# Substitutions in a helical minibinder for a Eubacteriales phosphatase domain

The target was a phosphotyrosine protein phosphatase I domain-containing protein from Eubacteriales, with this sequence: MKILFVCTGNTCRSPLAQGLATHYLPESFEISSSGISAYEGQPVSENAVQALKEKKIDIRNNKAVKLHEKLLRDADYVFAMTKKHEHYLVNAYPEFRSKITRLGDFVGCNKDISDPWGGSLDDYKDCAKELEEMLLILAEKLDKSTENSWR

The starting design was a 69-residue minibinder: NRRRELIQKIINTIFRLRRLIRQLIRFLREAEEDEDGDEQQEEAYIEFMLQEIKDLIEKIIELIRELLQ

Predicted complex (target, then binder):
């Protein structure tokens, strides 16, 4: 099962989401992330790397990937960090609407992931904690979906 | 120092704004040259980038207001 996380630059929020989801979801899941306006190859923010270091999750070698159609086509789930990201995705790629959802909506939290960019390490840690809470719910929902498909 | 932190946030946000503007300009030039481009995708991207730029400008203004308090 392939999951794609999408934010603006792919150096802050979606790398955090990718690292946390890779850590918490089963190894059978392929987790990736991308940015709508990413500079291809740009390194992850140092604060994002440090925010996950205390959790022993290493994202230092992640590089920004600019969003393109093949990433959306290959994914089973596409999770936007915010409503604005979701709005862009469904307008630019209406053929993939059925797999595109804001992460907060999918997990029942009805909120955006706050943008920590330009903030302190504590801002990034708060973002990581928010994402961790949502991704634990995501893992449970996907396990229930897998169980139902066996029936 | 809170004041120093606010100044650094303002500086970093201005650099991000400059980067987004350059990306949008580059995109507009490339879209002009590509007659077969998807107009819906191009329009959606422009709308997204303009909103991101607007949000950064508003953030800079709020940070400056906080600094002046």
């Amino acid at each position: 099962m392939k999951i794609l996380f999408v934010c603006t630059g792919n150096t802050c929020r979606s790398p955090l989401a990718q690292g946390l989801a890779t850590h918490y979801l089963p190894e059978s899941f392929e987790i990736s992330s991308s940015g709508i306006s990413a500079y291809e190859g740009q390194p992850v923010s140092e604060n994002a790397v440090q925010a996950l270091k205390e959790k022993k999750i290493d994202i230092r070698n992640n590089k920004a990937v600019k969003l393109h159609e093949k990433l959306l086509r290959d994914a089973d789930y596409v999770f936007a960090m915010t409503k604005k990201h979701e709005h862009y995705l469904v307008n630019a790629y209406p053929e993939f609407r059925s797999k595109i959802t804001r992460l907060g909506d999918f997990v029942g939290c009805n909120k955006d992931i706050s943008d920590p960019w330009g903030g302190s390490l504590d801002d990034y840690k708060d973002c990581a904690k928010e994402l961790e809470e949502m991704l634990l719910i995501l893992a449970e929902k996907l396990d229930k979906s897998t169980e139902n498909s066996w029936r | 120092n809170r004041r120093r932190e606010l100044i650094q946030k303002i500086i970093n946000t201005i650099f991000r704004l400059r980067r987004l503007i350059r990306q949008l300009i580059r995109f507009l030039r490339e879209a002009e040259e590509d007659e077969d481009g998807d107009e819906q995708q191009e329009e959606a991207y422009i709308e997204f980038m303009l909103q991101e730029i607007k949000d950064l400008i508003e953030k800079i203004i709020e940070l400056i207001r906080e600094l002046l308090q």

The site combined a largely nonpolar patch (target I36, H85, Y88 and A92), polar neighbours such as T8, S37 and K84, and a loop carrying D115 and W117. Helix 2 of the starting binder laid A44, Y45 and F48 on the patch and paired D55 with target K84. From helix 1, binder R16 reached the loop and Q23 reached target S37.

All structures and binding effects described here were computed, not measured. Each variant was built on, and compared with, the baseline, meaning the best design up to that point.

## The Y88 patch and its borders

Q23R+F48L+Q51H was predicted to be very harmful, and the variant could not be placed reliably on the target. Binder Q23 had hydrogen-bonded to the backbone of target S37, while on helix 2, F48 had rested against target T8, I36, H85 and Y88, and Q51 against K84. A leucine may have been too small to replace so widely engaged a ring, but any of the three substitutions could have been responsible.

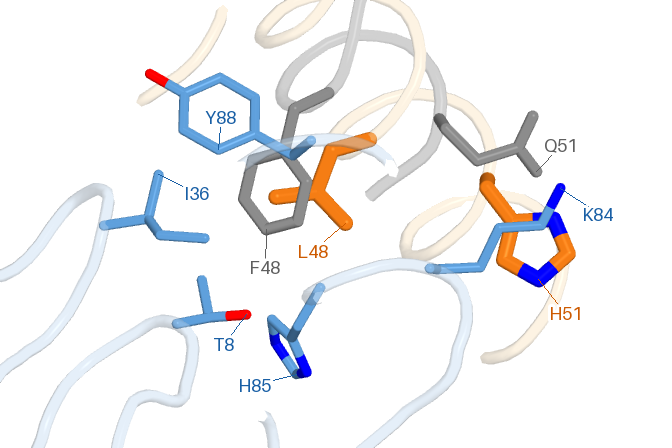
F48L and Q51H near target T8, I36, K84, H85 and Y88, with old side chains in gray, new ones in orange and target residues in blue. Each close-up shows one of several predicted models, with close polar atoms joined by dashes; the description keeps to bonds found in a majority of the models.

N12L+Q23Y+Q41W came out far behind in the prediction, also without a dependable pose. Binder N12, on helix 1, had only grazed target W117, whereas Q41, on helix 2, had lain against target A92 and Y93. Large aromatic rings in place of the flexible Q23 and Q41 may have been hard to accommodate, although neither was tested alone.

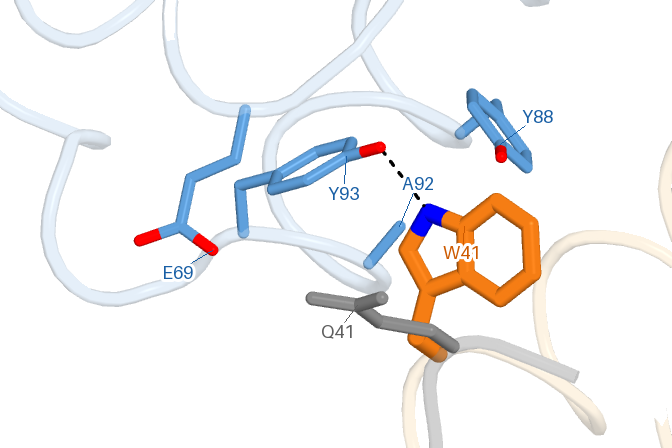
Q41W with target E69, Y88, A92 and Y93.

The single substitution Y45L was predicted to be strongly harmful. The binder's tyrosine had spanned target I36, S37 and Y88, but leucine reached only Y88. Binder Q40 also lost contact with target P94, and binder M49 with S37. The position appeared to need a broad side chain, with nonpolar character alone being insufficient.

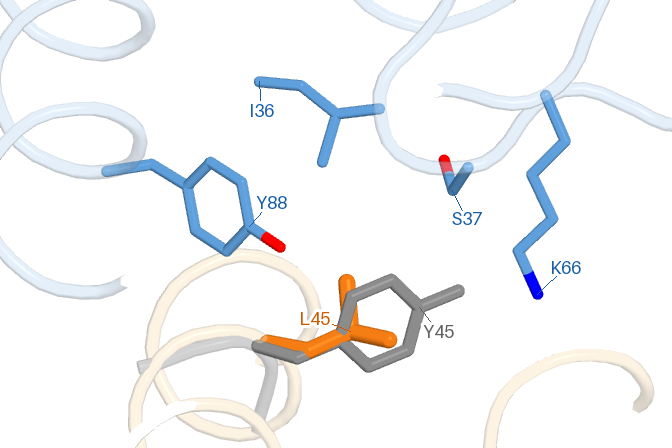
Y45L with target I36, S37, K66 and Y88.

T13Q+Y45F+Q51L came out ahead in the prediction and became the baseline. On helix 1, binder T13 had hardly reached target W117, whereas the longer glutamine lay against it and hydrogen-bonded to its backbone. F45 kept the tyrosine's contacts with target I36, S37 and Y88, suggesting that the hydroxyl was dispensable. L51 stayed against target K84, whose long aliphatic stem can suit a nonpolar partner. Binder F48 gained contact with K84 too, while Q40 lost target P94. The new hydrogen bond was a plausible contributor, but the gain belonged to the set.

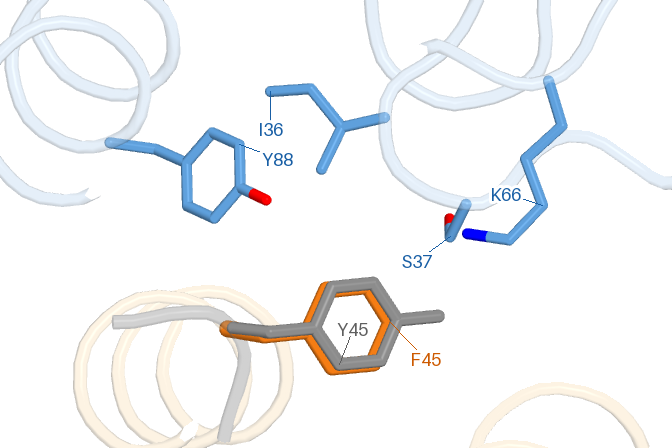
Y45F with target I36, S37, K66 and Y88.

## The W117 loop and the K84 side

R16K+E52N+D55R fell far behind in the prediction and yielded no trustworthy pose. Binder R16 had packed against target W117 and formed a salt bridge with D115, despite lying near the like charge of target R13. On helix 2, E52 and D55 had both formed salt bridges with target K84, and E52 had also hydrogen-bonded to T8. The variant removed both acids and put a positive charge opposite the lysine, a likely though unisolated cause of the loss.

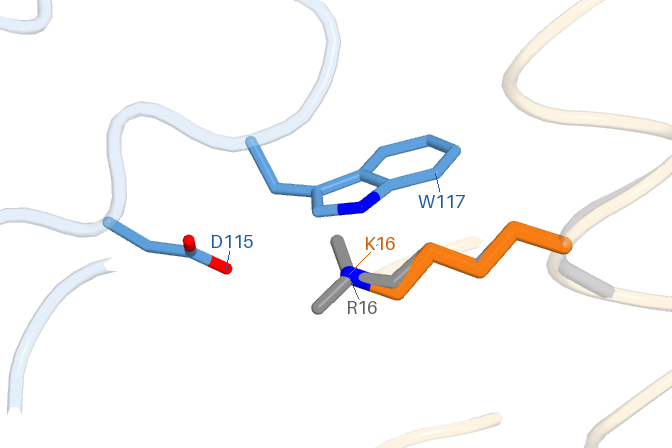
R16K near target D115 and W117, with the variant laid onto the baseline's pose.

Q13W+A44M+F48W was predicted to be harmful. Binder W13 touched target W117 and G118 but lacked the glutamine's backbone hydrogen bond. M44 met the same target residues as alanine (Y88, N91 and A92), and W48 kept the phenylalanine's partners while adding a hydrogen bond to target S37. Elsewhere, binder F45 gained contact with target K66 and E52 a hydrogen bond to S37. However, binder R16 moved away from target R13 and lost its salt bridge to D115, and Q41 lost target A92. The extra bulk may have shifted the binder, costing more than the new contacts returned.

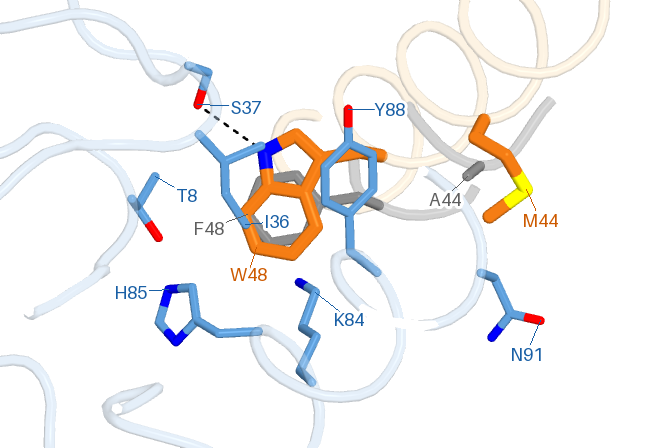
F48W and A44M with target T8, I36, S37, K84, H85, Y88 and N91.

The prediction put Q40T+M49F+E52D far behind, with no reliable placement of the binder. All three positions lay on helix 2, where Q40 had hydrogen-bonded to the backbone of target N91 and M49 had touched S37. Aspartate preserved the charge of E52 but was one methylene shorter, perhaps too short to serve both target T8 and K84. The added ring at 49 or the threonine at 40 could equally have been at fault.

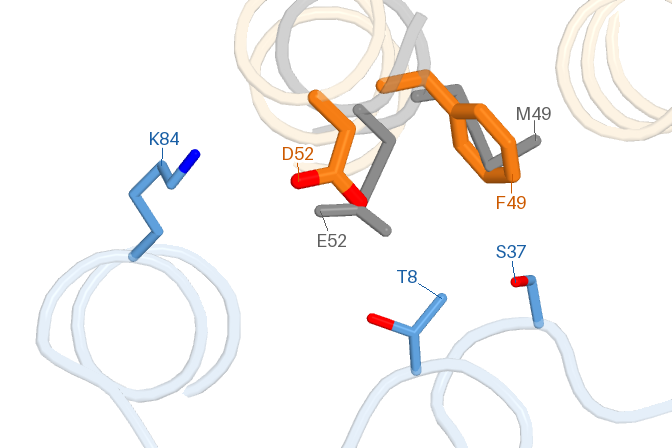
E52D and M49F with target T8, S37 and K84.

K9I+R16K+D55S was also predicted to be very harmful. Binder position 9, on helix 1, made only marginal contact with target G118 before and after. K16 retained the salt bridge to target D115 and the packing on W117, and S55 replaced the salt bridge to target K84 with a hydrogen bond. A weaker attraction to K84 and the loss of arginine's flat guanidinium group beside W117 were possible costs, but these modest contact changes did not clearly explain so large a drop.

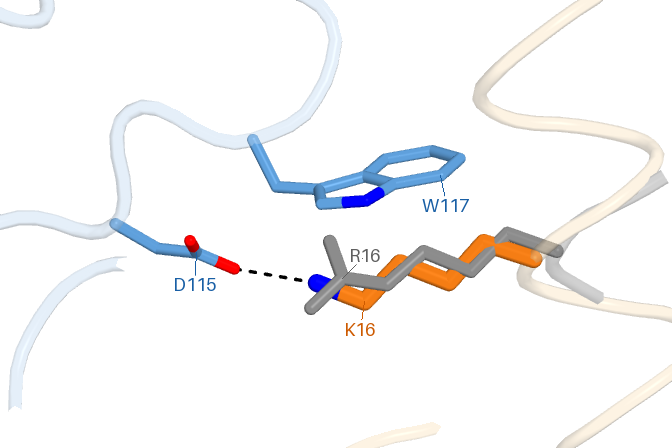
R16K with target D115 and W117.

## The surface from T8 to P94

L20F alone was predicted to be helpful and was carried forward. The leucine, on binder helix 1, had made no consistent contact with the target, whereas phenylalanine reached target T8. The larger ring probably filled space left open between the proteins, next to a threonine already contacted from helix 2.

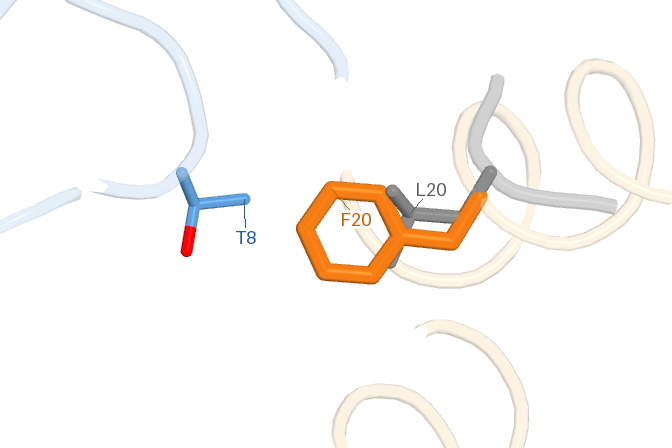
L20F with target T8.

K9I+F45H+L51H came out far behind in the prediction. In this baseline, binder K9 formed a salt bridge with target D123, which isoleucine could not replace. H45 kept target I36 and Y88 but lost S37, and H51 only brushed K84. Binder N12 also lost its packing and backbone hydrogen bond with target G118, and E52 its packing on K84. Contacts thus thinned along both helices. As with leucine, a smaller side chain at 45 covered less of the patch, though its share of the loss was unknown.

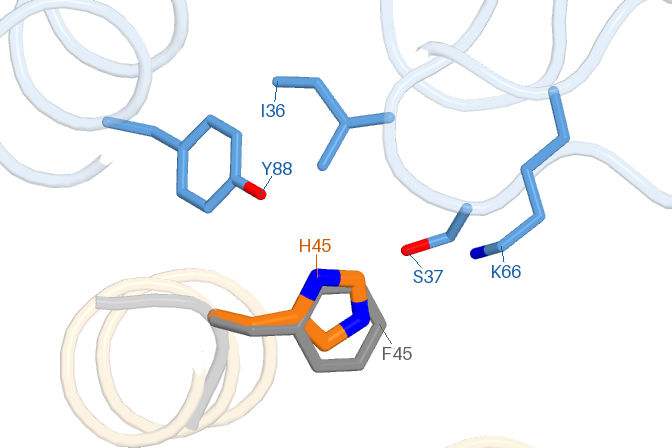
F45H with target I36, S37, K66 and Y88.

A strongly harmful effect was predicted for R16T+Q41E+A44V. Binder T16 still touched target W117 and hydrogen-bonded to it, but the salt bridge to D115 was gone. Q41 had hydrogen-bonded to the backbone of target A92 and packed on A92 and Y93; glutamate, which lacks the amide donor, kept only a faint contact with Y93. V44 added bulk without new partners. Binder Q23 lost contact with target Y39, and Q40 its hydrogen bond to N91. The missing polar interactions offered a reasonable explanation, although valine, a poorer helix former than alanine, may have contributed.

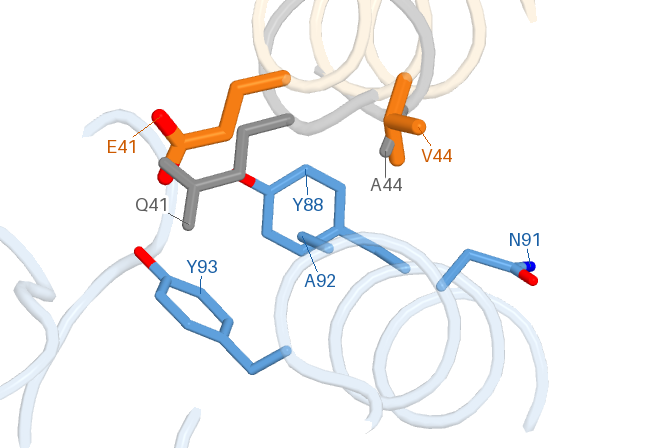
A44V and Q41E with target Y88, N91, A92 and Y93.

R19V+F27A+Q40R came out ahead in the prediction and became the new baseline. On helix 1, binder V19 packed on target Y39 as the arginine had, and position 27 had no lasting target contact in either form. R40 traded the backbone hydrogen bond to target N91 for packing against N91 and P94. Binder Q23, itself unchanged, gained hydrogen bonds to target S37 and Y39. Smaller neighbours at 19 and 27 may have let it settle into place, but no variant separated these effects.

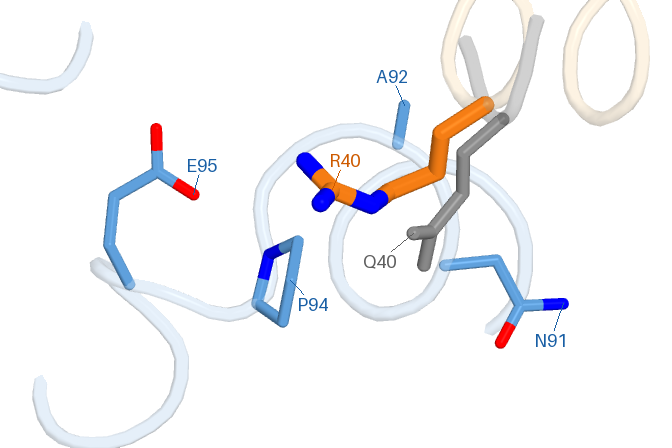
Q40R with target N91, A92, P94 and E95.

## The W117 backbone and positions off the interface

Q13V was predicted to be harmful. The binder's valine could not hydrogen-bond to the backbone of target W117 and scarcely touched that residue, and binder K9 lost its packing on target G119. Together with the results for threonine and tryptophan, this suggested that position 13 benefited from a flexible polar side chain long enough to reach the loop backbone.

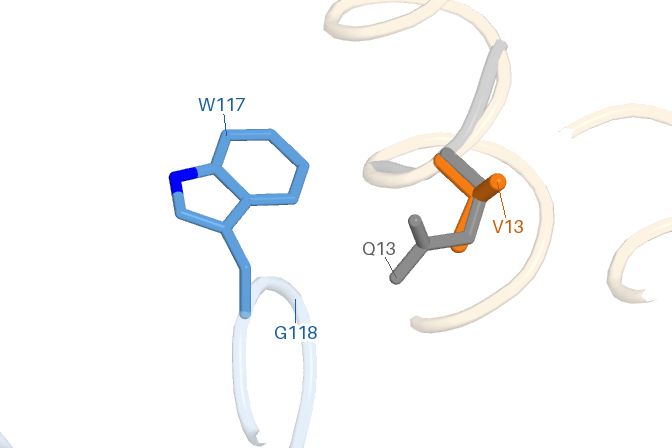
Q13V with target W117 and G118.

R22Q was predicted to be harmless but offered no gain, so it was not kept. Neither side chain at this position on binder helix 1 held a contact with the target, consistent with its charge mattering little.

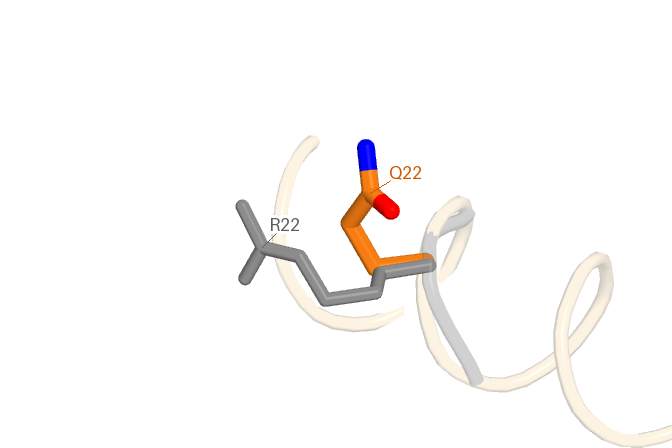
R22Q, with no target residue close enough to be drawn.

R4Q came out about level in the prediction and was likewise not adopted. The position lay near the start of binder helix 1, without sustained target contact as either arginine or glutamine.

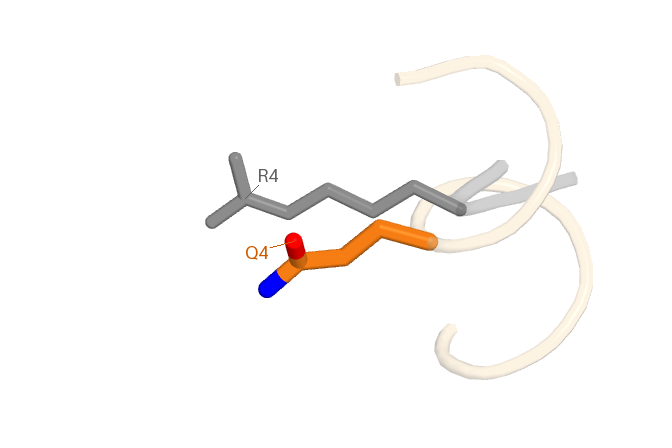
R4Q, with no nearby target residue to show.

L50I, on binder helix 2, was also predicted to be harmless, and the baseline stayed as it was. The substitution exchanged one nonpolar isomer for another at a position that did not steadily engage the target.

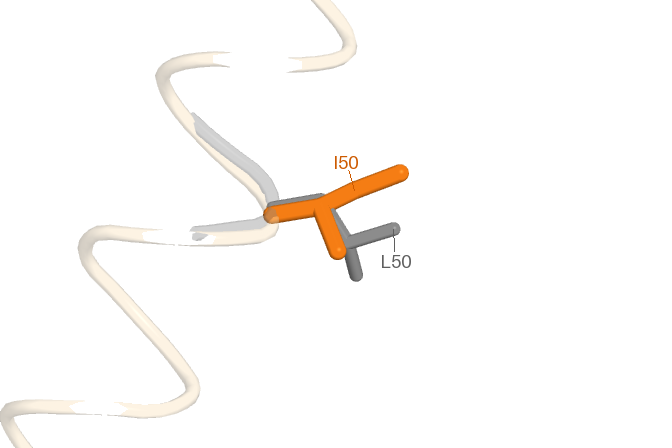
L50I, with no target residue within drawing range.

## The interface as a whole

The best design carried T13Q+R19V+L20F+F27A+Q40R+Y45F+Q51L. It came out far ahead of the starting design in the prediction, with a confidently modelled interface.

Its sequence was: NRRRELIQKIINQIFRLRVFIRQLIRALREAEEDEDGDERQEEAFIEFMLLEIKDLIEKIIELIRELLQ

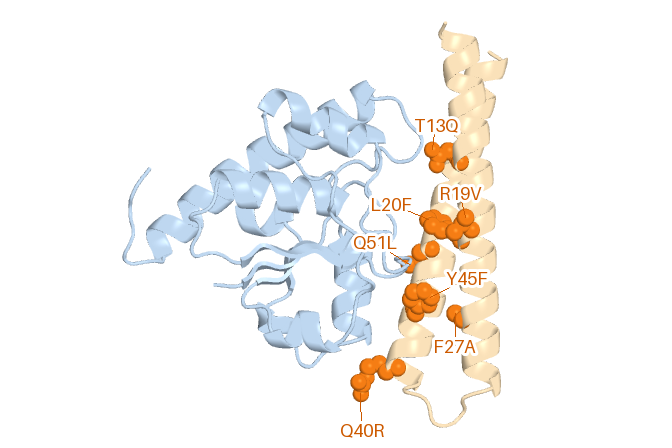
The final complex, with the target in pale blue, the binder in pale orange and side chains that differ from the start as orange spheres.

On binder helix 2, the predictions favored phenylalanines at 45 and 48 over the target's I36 and Y88, next to a small A44. Target K84 was met by nonpolar L51 and acidic E52 and D55, while Q41 and R40 covered the edge from target N91 to P94. On helix 1, they favored a ring at 20 against target T8, Q13 at the backbone of target W117, and Q23 hydrogen-bonding to target S37 and Y39. Positive charges at binder 9 and 16 complemented target D123 and D115.

The clearest choices to avoid, from single substitutions, were leucine at binder position 45 and valine at 13. On the less direct evidence of combined substitutions, the predictions also disfavored removing or shortening the acids facing target K84, replacing binder K9, R16, Q23, Q41 or F48, enlarging A44, and placing histidine at 45 or 51. Binder positions 4, 22 and 50 tolerated the changes tried but offered no predicted benefit.